Side-chain choices in a nanobody against an Acinetobacter hydrolase

The target is ADP-ribosyl-(dinitrogen reductase) hydrolase from Acinetobacter, or possibly one domain of it: MTCDEPDLEFHFSTQILQKLDEKHGVTIEEVYEAFDNSDGRTLIDTREKHKSNPPTEWFISQTRKGRSLKICYVFDPDTNTIFVKTAYEPNQEEVRIFNKYA

The starting binder is a nanobody: QVQLQESGGGLVQPGGSLRLSCAASGFTFKGYGMYWVRQAPEKGLEWVSSIMAIQNRTYYKDSVKGRFTVSRDNAKNTLYLQMNSLKPEDAAQYYCARIAEVGDSGELHEYRGQGTQVTVSS

The predicted pose of the binder on its target:
Amino acid sequence: MTCDEPDLEFHFSTQILQKLDEKHGVTIEEVYEAFDNSDGRTLIDTREKHKSNPPTEWFISQTRKGRSLKICYVFDPDTNTIFVKTAYEPNQEEVRIFNKYA
Amino acid sequence: QVQLQESGGGLVQPGGSLRLSCAASGFTFKGYGMYWVRQAPEKGLEWVSSIMAIQNRTYYKDSVKGRFTVSRDNAKNTLYLQMNSLKPEDAAQYYCARIAEVGDSGELHEYRGQGTQVTVSS
């Protein structure tokens, strides 16, 4: 029997959970909502401090209550896991870049 | 070096079908989201469909939902677009694209192929 791909998992490190809560005021539920509401368009972040393999991707989406969030993550296709790197309300320049280029 | 090559375009009558293919190389295909965009004469680029690396989730422009199906074969590094019930307004140059990169200063790096022409006429 061929094995299906692993179930999709989200990973939040302890440090990321603390940053989301204390610095950004973003809940795990809001992150899930932003992913669910996304239209699948993302951009790769090639900034030196964020370079990775697999690459860091980001997108802007909205929570159920309409809060705009920028989500940065790395997706590992071998383990089918999303490693969330940060989530916060984007500034106007980030919104402009995403809307124009994603 | 990222390379994308589309094929499968052609002339078809209204209501007909075509299957576009995009051969990809120069990157780890299965880890990247992919797009189809199109451009009709004297018009800008229009997003048509996306397929994410995450669970191969698919997304469609409203006007093509139910008629077009995007898919990928990660073993063959190939992206597909099945187009059914084609209409004259679907006639365009179709491009395969990989998700773009944005750097520290907002530099944009886009990755698209040369395109393949879809013509719909009786």
């Amino acid at each position: 029997m061929t094995c299906d791909e692993p179930d999709l998992e989200f990973h939040f490190s302890t440090q990321i959970l603390q940053k989301l809560d204390e610095k950004h005021g973003v809940t795990i539920e809001e992150v899930y909502e932003a992913f669910d509401n996304s239209d699948g368009r993302t951009l790769i972040d090639t900034r030196e401090k964020h370079k990775s393999n697999p690459p860091t991707e980001w997108f802007i989406s909205q929570t159920r209550k309409g809060r705009s969030l920028k989500i940065c993550y790395v997706f590992d296709p071998d383990t089918n896991t999303i490693f969330v790197k940060t989530a916060y309300e984007p500034n106007q320049e980030e919104v402009r870049i995403f809307n124009k280029y994603a | 070096q990222v390379q994308l090559q589309e094929s499968g375009g052609g002339l078809v009558q209204p209501g007909g079908s075509l299957r576009l293919s995009c051969a990809a190389s120069g990157f780890t295909f299965k880890g990247y989201g992919m797009y189809w965009v199109r451009q009709a004469p004297e018009k800008g680029l229009e997003w048509v469909s996306s397929i994410m690396a995450i669970q191969n989730r698919t997304y469609y422009k409203d006007s093509v939902k139910g008629r077009f199906t995007v898919s990928r074969d990660n073993a063959k590094n190939t992206l597909y677009l099945q187009m059914n019930s084609l209409k004259p307004e679907d006639a365009a140059q179709y491009y395969c694209a990989r998700i773009a990169e944005v750097g520290d200063s907002g530099e944009l790096h886009e990755y698209r192929g040369q395109g393949t022409q879809v013509t719909v006429s009786s």

Numbering runs sequentially along each chain, with no antibody scheme. The site centres on the target loop from Asp39 to Glu48, much of it met by the binder's CDR3. CDR1 reaches target Pro55 and Pro77, while CDR2 covers a hydrophobic patch around target Leu8, Phe75 and Ile82. Every structure here, and every gain, loss or tie, is computed rather than measured.

Does A100P, in CDR3, tend to improve or spoil binding?

Prediction: it tends to improve it. Proline keeps alanine's backbone hydrogen bond with target Ile44 and adds packing against target Leu43 and Tyr101, the latter now also reached by binder Tyr35. The ring plausibly covers more hydrophobic surface while stiffening the loop. This becomes the working design.

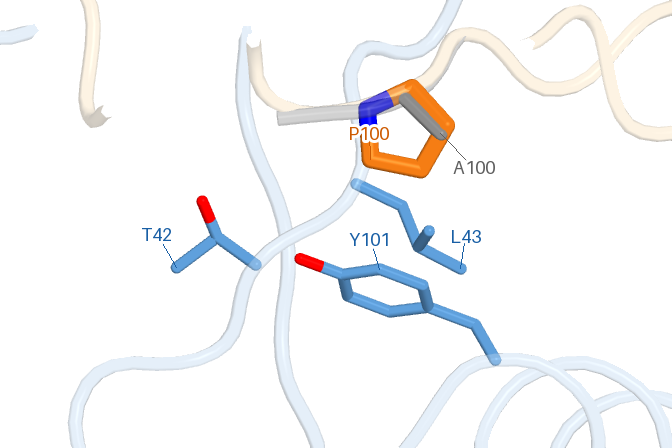
A100P beside target Thr42, Leu43 and Tyr101, with the old side chain gray, the new one orange and target residues blue. These views use one predicted model apiece and draw its polar contacts as dashes; the text follows the consensus of the predictions, so the two can differ.

Is the binder worse after Q55I in CDR2 and L108V in CDR3?

Prediction: no, it binds better, and both are carried forward. Gln55 lies against target Leu8, whereas Ile55 meets target Glu5 and Asn80, its backbone hydrogen-bonding to the latter. Val108 keeps leucine's contact with target Tyr101 but gives up Leu43 and Lys100. This trial alone cannot divide the credit.

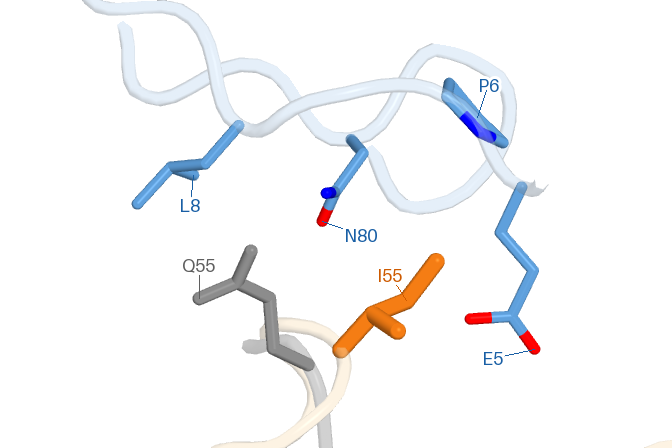
Q55I with target Glu5, Pro6, Leu8 and Asn80.

How would you rate R98N with G103S, both in CDR3: better, worse or equivalent?

Prediction: a far worse binder, so neither stays. Arg98 only grazes target Ile44, and asparagine finds no lasting partner. Gly103 brushes target Thr46 and Arg47, serine only Thr46. Such faint contacts do not explain the loss, though either original residue might support the loop's shape.

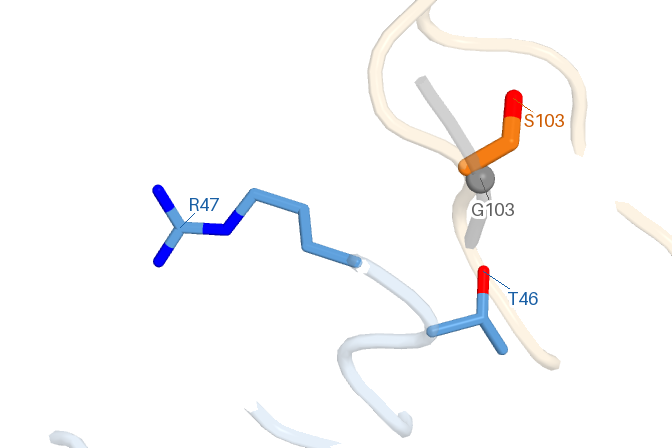
G103S with target Thr46 and Arg47.

Would you expect I55W, in CDR2, to help or hinder binding?

Prediction: it hinders it, and Ile55 stays. Tryptophan rests on target Leu8 but loses isoleucine's contacts with target Glu5 and Asn80, including the hydrogen bond. The large ring may be unable to sit where isoleucine does.

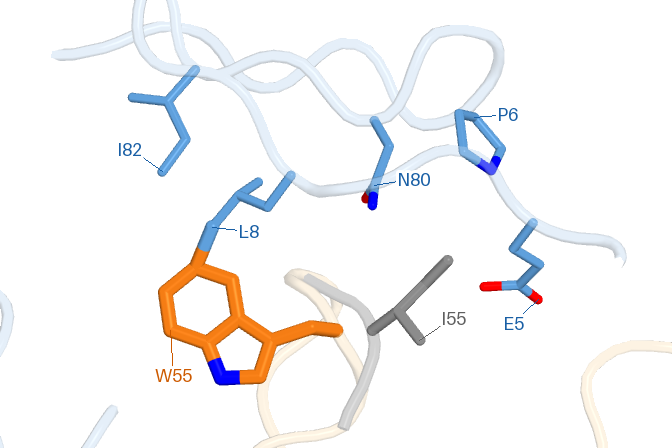
I55W among target Glu5, Pro6, Leu8, Asn80 and Ile82.

Do I55G and R57G, both in CDR2, leave a worse binder than the working design?

Prediction: yes, it binds worse, and the pair is dropped. Of isoleucine's contacts, Gly55 retains only a light touch on target Asn80. Gly57 loses arginine's marginal contacts with target Leu8 and Phe35. Lost packing or a floppier loop could each contribute.

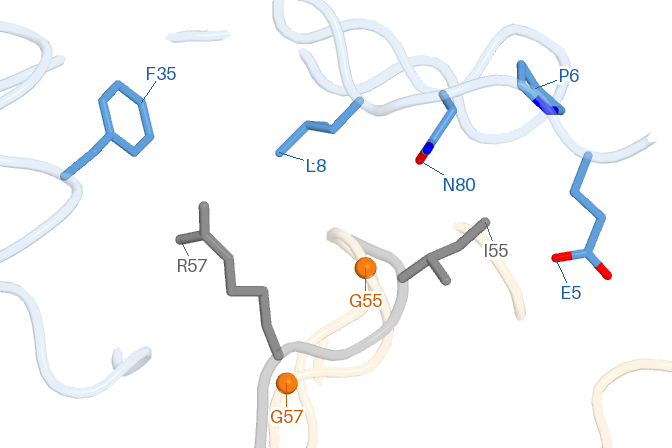
I55G and R57G with target Glu5, Pro6, Leu8, Phe35 and Asn80.

Take Y32W in CDR1 with S50T in CDR2: better, worse or equivalent?

Prediction: a worse binder, so both are set aside. Tryptophan covers target Ile44 and Pro55, as tyrosine does. Thr50 settles against target Gly40, where serine only skims target Asp39 and Arg41. The contacts reveal no clear cause, although both substitutions add bulk.

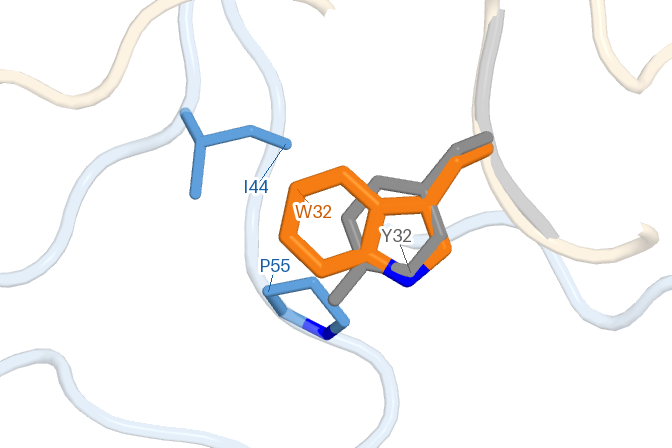
Y32W against target Ile44 and Pro55.

Do K30I in CDR1 and Y59D in CDR2 tend to improve or spoil binding?

Prediction: they spoil it badly, and neither is kept. Ile30 still touches target Pro77 but cannot form lysine's salt bridge with target Asp78. Asp59 loses tyrosine's contact with target Gly40 and sets a negative charge beside target Asp39. Binder Ile55 also lets go of target Asn80. Poorer charge matching is a reasonable inference, but neither substitution is isolated.

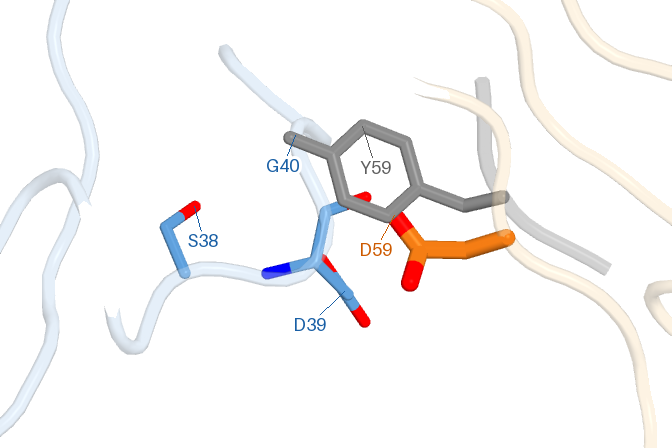
Y59D near target Ser38, Asp39 and Gly40.

Is binding weaker after G31D in CDR1 and Y59H in CDR2?

Prediction: yes, it is weaker, and the working design stands. His59 preserves the packing on target Asp39 and Gly40 and adds a hydrogen bond to the backbone of target Ser38. Asp31, like glycine, grazes target Glu57, but both it and binder Lys30 lose touch with target Pro77. An acid near target Glu57 may be unwelcome, though histidine could share the blame.

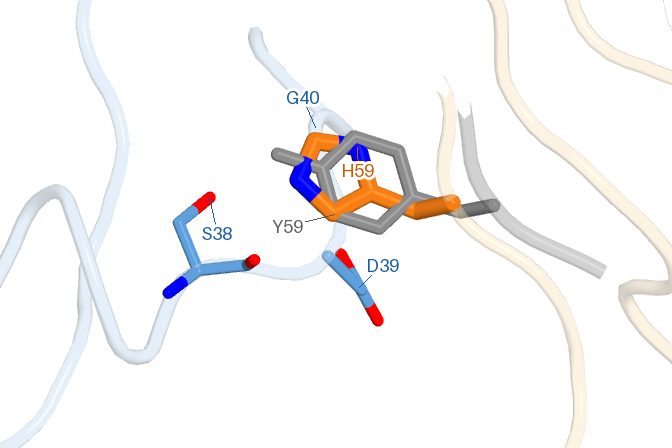
Y59H near target Ser38, Asp39 and Gly40.

What of I99R, in CDR3: better, worse or equivalent?

Prediction: a far worse binder, so Ile99 stays. Isoleucine lies against target Ile44 and Glu57. Arginine keeps the first contact and hydrogen-bonds to target Thr42 and the Gly40 backbone, but forms no salt bridge with the glutamate. Binder Tyr35 also loses its hydrogen bond to the backbone of target Thr42. The new bonds probably cannot repay the cost of partly burying a long, charged side chain.

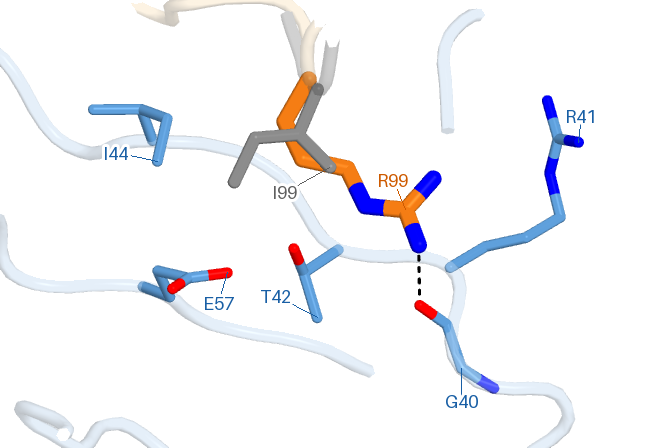
I99R among target Gly40, Arg41, Thr42, Ile44 and Glu57.

Can you tell whether G31Y, in CDR1, helps or harms binding?

Prediction: it helps, and joins the working design. Glycine only brushes target Glu57 and Pro77, while tyrosine lies against target Pro54, Pro55 and Pro77. Aromatic rings pack well on prolines, which likely outweighs the loss of binder Tyr35's hydrogen bond to target Thr42.

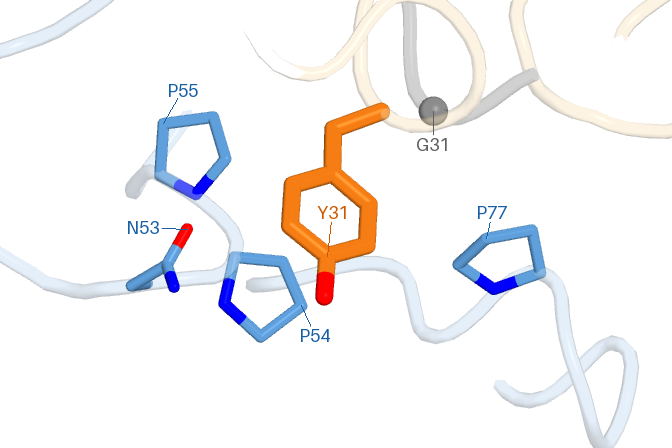
G31Y with target Asn53, Pro54, Pro55 and Pro77.

Is the binder worse with V102I and H109S, both in CDR3?

Prediction: yes, it binds worse, and both are discarded. Ile102 retains valine's backbone hydrogen bonds with target Ile44 and Thr46 and its packing on target Leu43 and Ile97, and also reaches target Trp58. Binder position 109 has no persistent target contact either way. Crowding at 102 or an indirect effect of 109 is possible, but the contacts do not settle it.

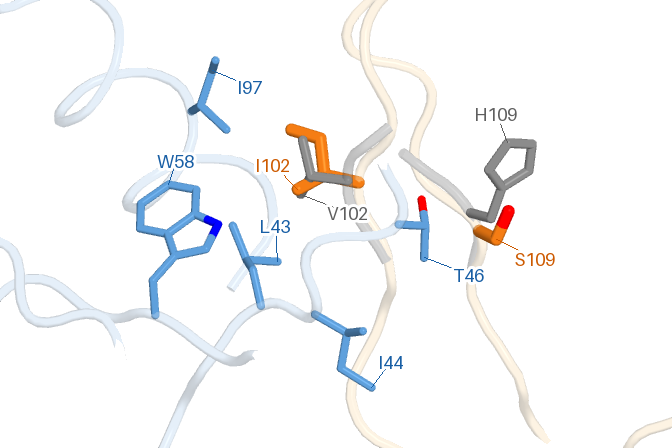
V102I and H109S with target Leu43, Ile44, Thr46, Trp58 and Ile97.

How does D104W, in CDR3, compare: better, worse or equivalent?

Prediction: a worse binder, so Asp104 remains. Both side chains lean on target Arg47. Tryptophan removes a negative charge close to target Glu48, but also the hydrogen bond to that residue's backbone. That bond, perhaps with attraction to the arginine, seems worth more than relief from repulsion.

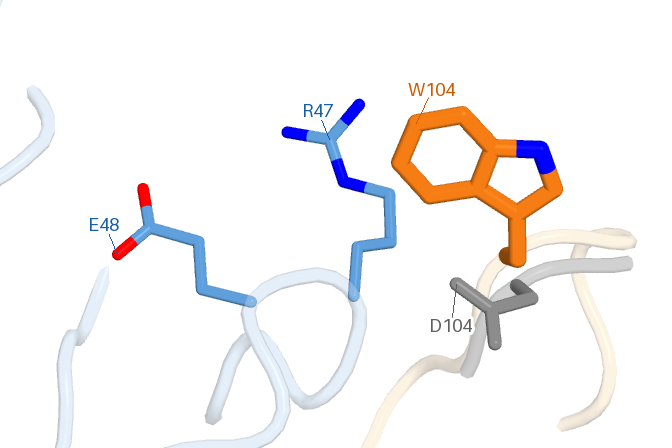
D104W beside target Arg47 and Glu48.

Does Y59E, in CDR2, tend to improve or spoil binding?

Prediction: it seems to do neither, and Tyr59 is retained. Tyrosine's packing on target Asp39 and Gly40 dwindles to a faint touch on Asp39, so it apparently contributes little. Tolerance of an acid here points suspicion at K30I in the earlier pair, although glutamate is not aspartate.

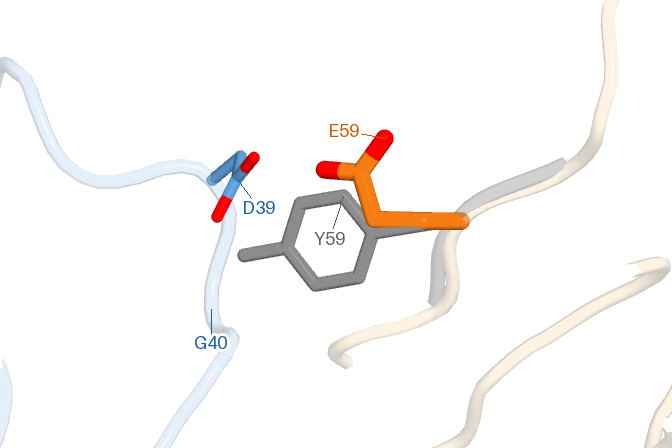
Y59E beside target Asp39 and Gly40.

Is the binder worse after V108L, which restores the starting residue in CDR3?

Prediction: yes, it binds worse, and Val108 stays. Leucine reaches target Leu43 and Lys100 as well as Tyr101, and binder Tyr35 and Pro100 regain contact with that tyrosine. More contacts need not mean a better fit, and valine may simply sit with less strain. This trial supports L108V as a gain in its own right.

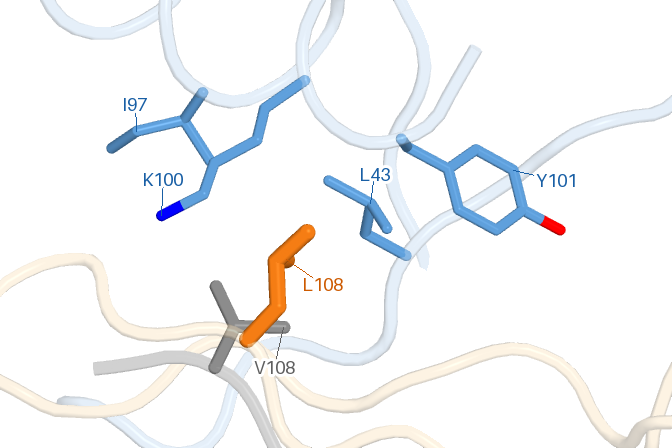
V108L with target Leu43, Ile97, Lys100 and Tyr101.

Consider I99V with G103F, both in CDR3: better, worse or equivalent?

Prediction: a worse binder, and neither is adopted. Val99 keeps target Ile44 but trades Glu57 for Thr42 and Leu43. Phe103 presses on target Thr46, which glycine only skims, and binder Asp104 loses its hydrogen bond to target Glu48. The loop may need glycine at 103, but both of its replacements come with a second substitution.

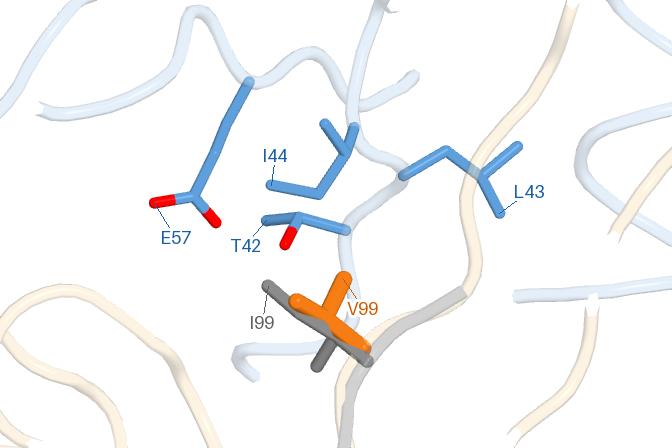
I99V among target Thr42, Leu43, Ile44 and Glu57.

Would Y31V, in CDR1, strengthen or weaken binding?

Prediction: it weakens it, so Tyr31 stays. Valine touches the same target prolines, Pro54, Pro55 and Pro77, but presumably covers them less well than a broad, flat ring.

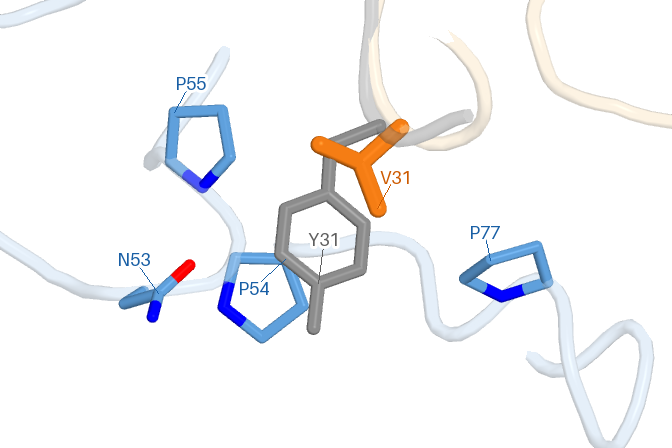
Y31V with target Asn53, Pro54, Pro55 and Pro77.

The best design overall carries G31Y, Q55I, A100P and L108V: QVQLQESGGGLVQPGGSLRLSCAASGFTFKYYGMYWVRQAPEKGLEWVSSIMAIINRTYYKDSVKGRFTVSRDNAKNTLYLQMNSLKPEDAAQYYCARIPEVGDSGEVHEYRGQGTQVTVSS

It is predicted to bind far better than the start, with moderate confidence in the modelled interface.

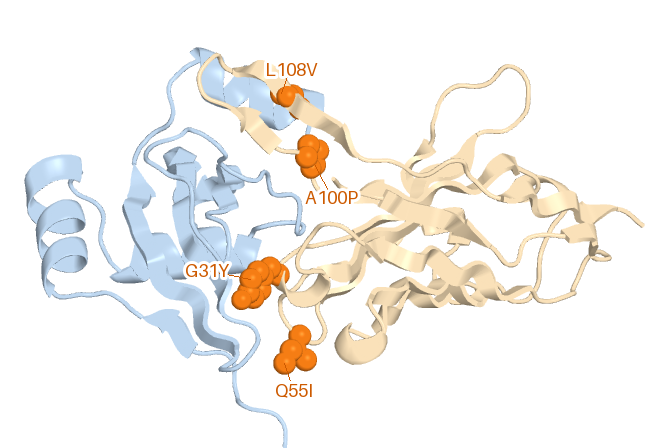
The final complex, with the target pale blue, the binder pale orange and side chains that differ from the start as orange spheres.

What, then, does this target want from a binder? The predictions favor a CDR3 whose backbone pairs with target Ile44 and Thr46, supported by compact hydrophobic residues: Ile99, Pro100, Val108 and, less certainly, Val102. They also favor an aromatic ring at binder position 31 against the target's prolines, a hydrogen-bonding aspartate at 104, and isoleucine over tryptophan at 55. Paired trials suggest keeping binder Lys30 for its salt bridge, along with Tyr32, Arg98 and Gly103, while position 59 looks more forgiving. The predictions weigh against arginine at 99, tryptophan at 104 and leucine at 108, and against trusting an added contact without asking what it displaces.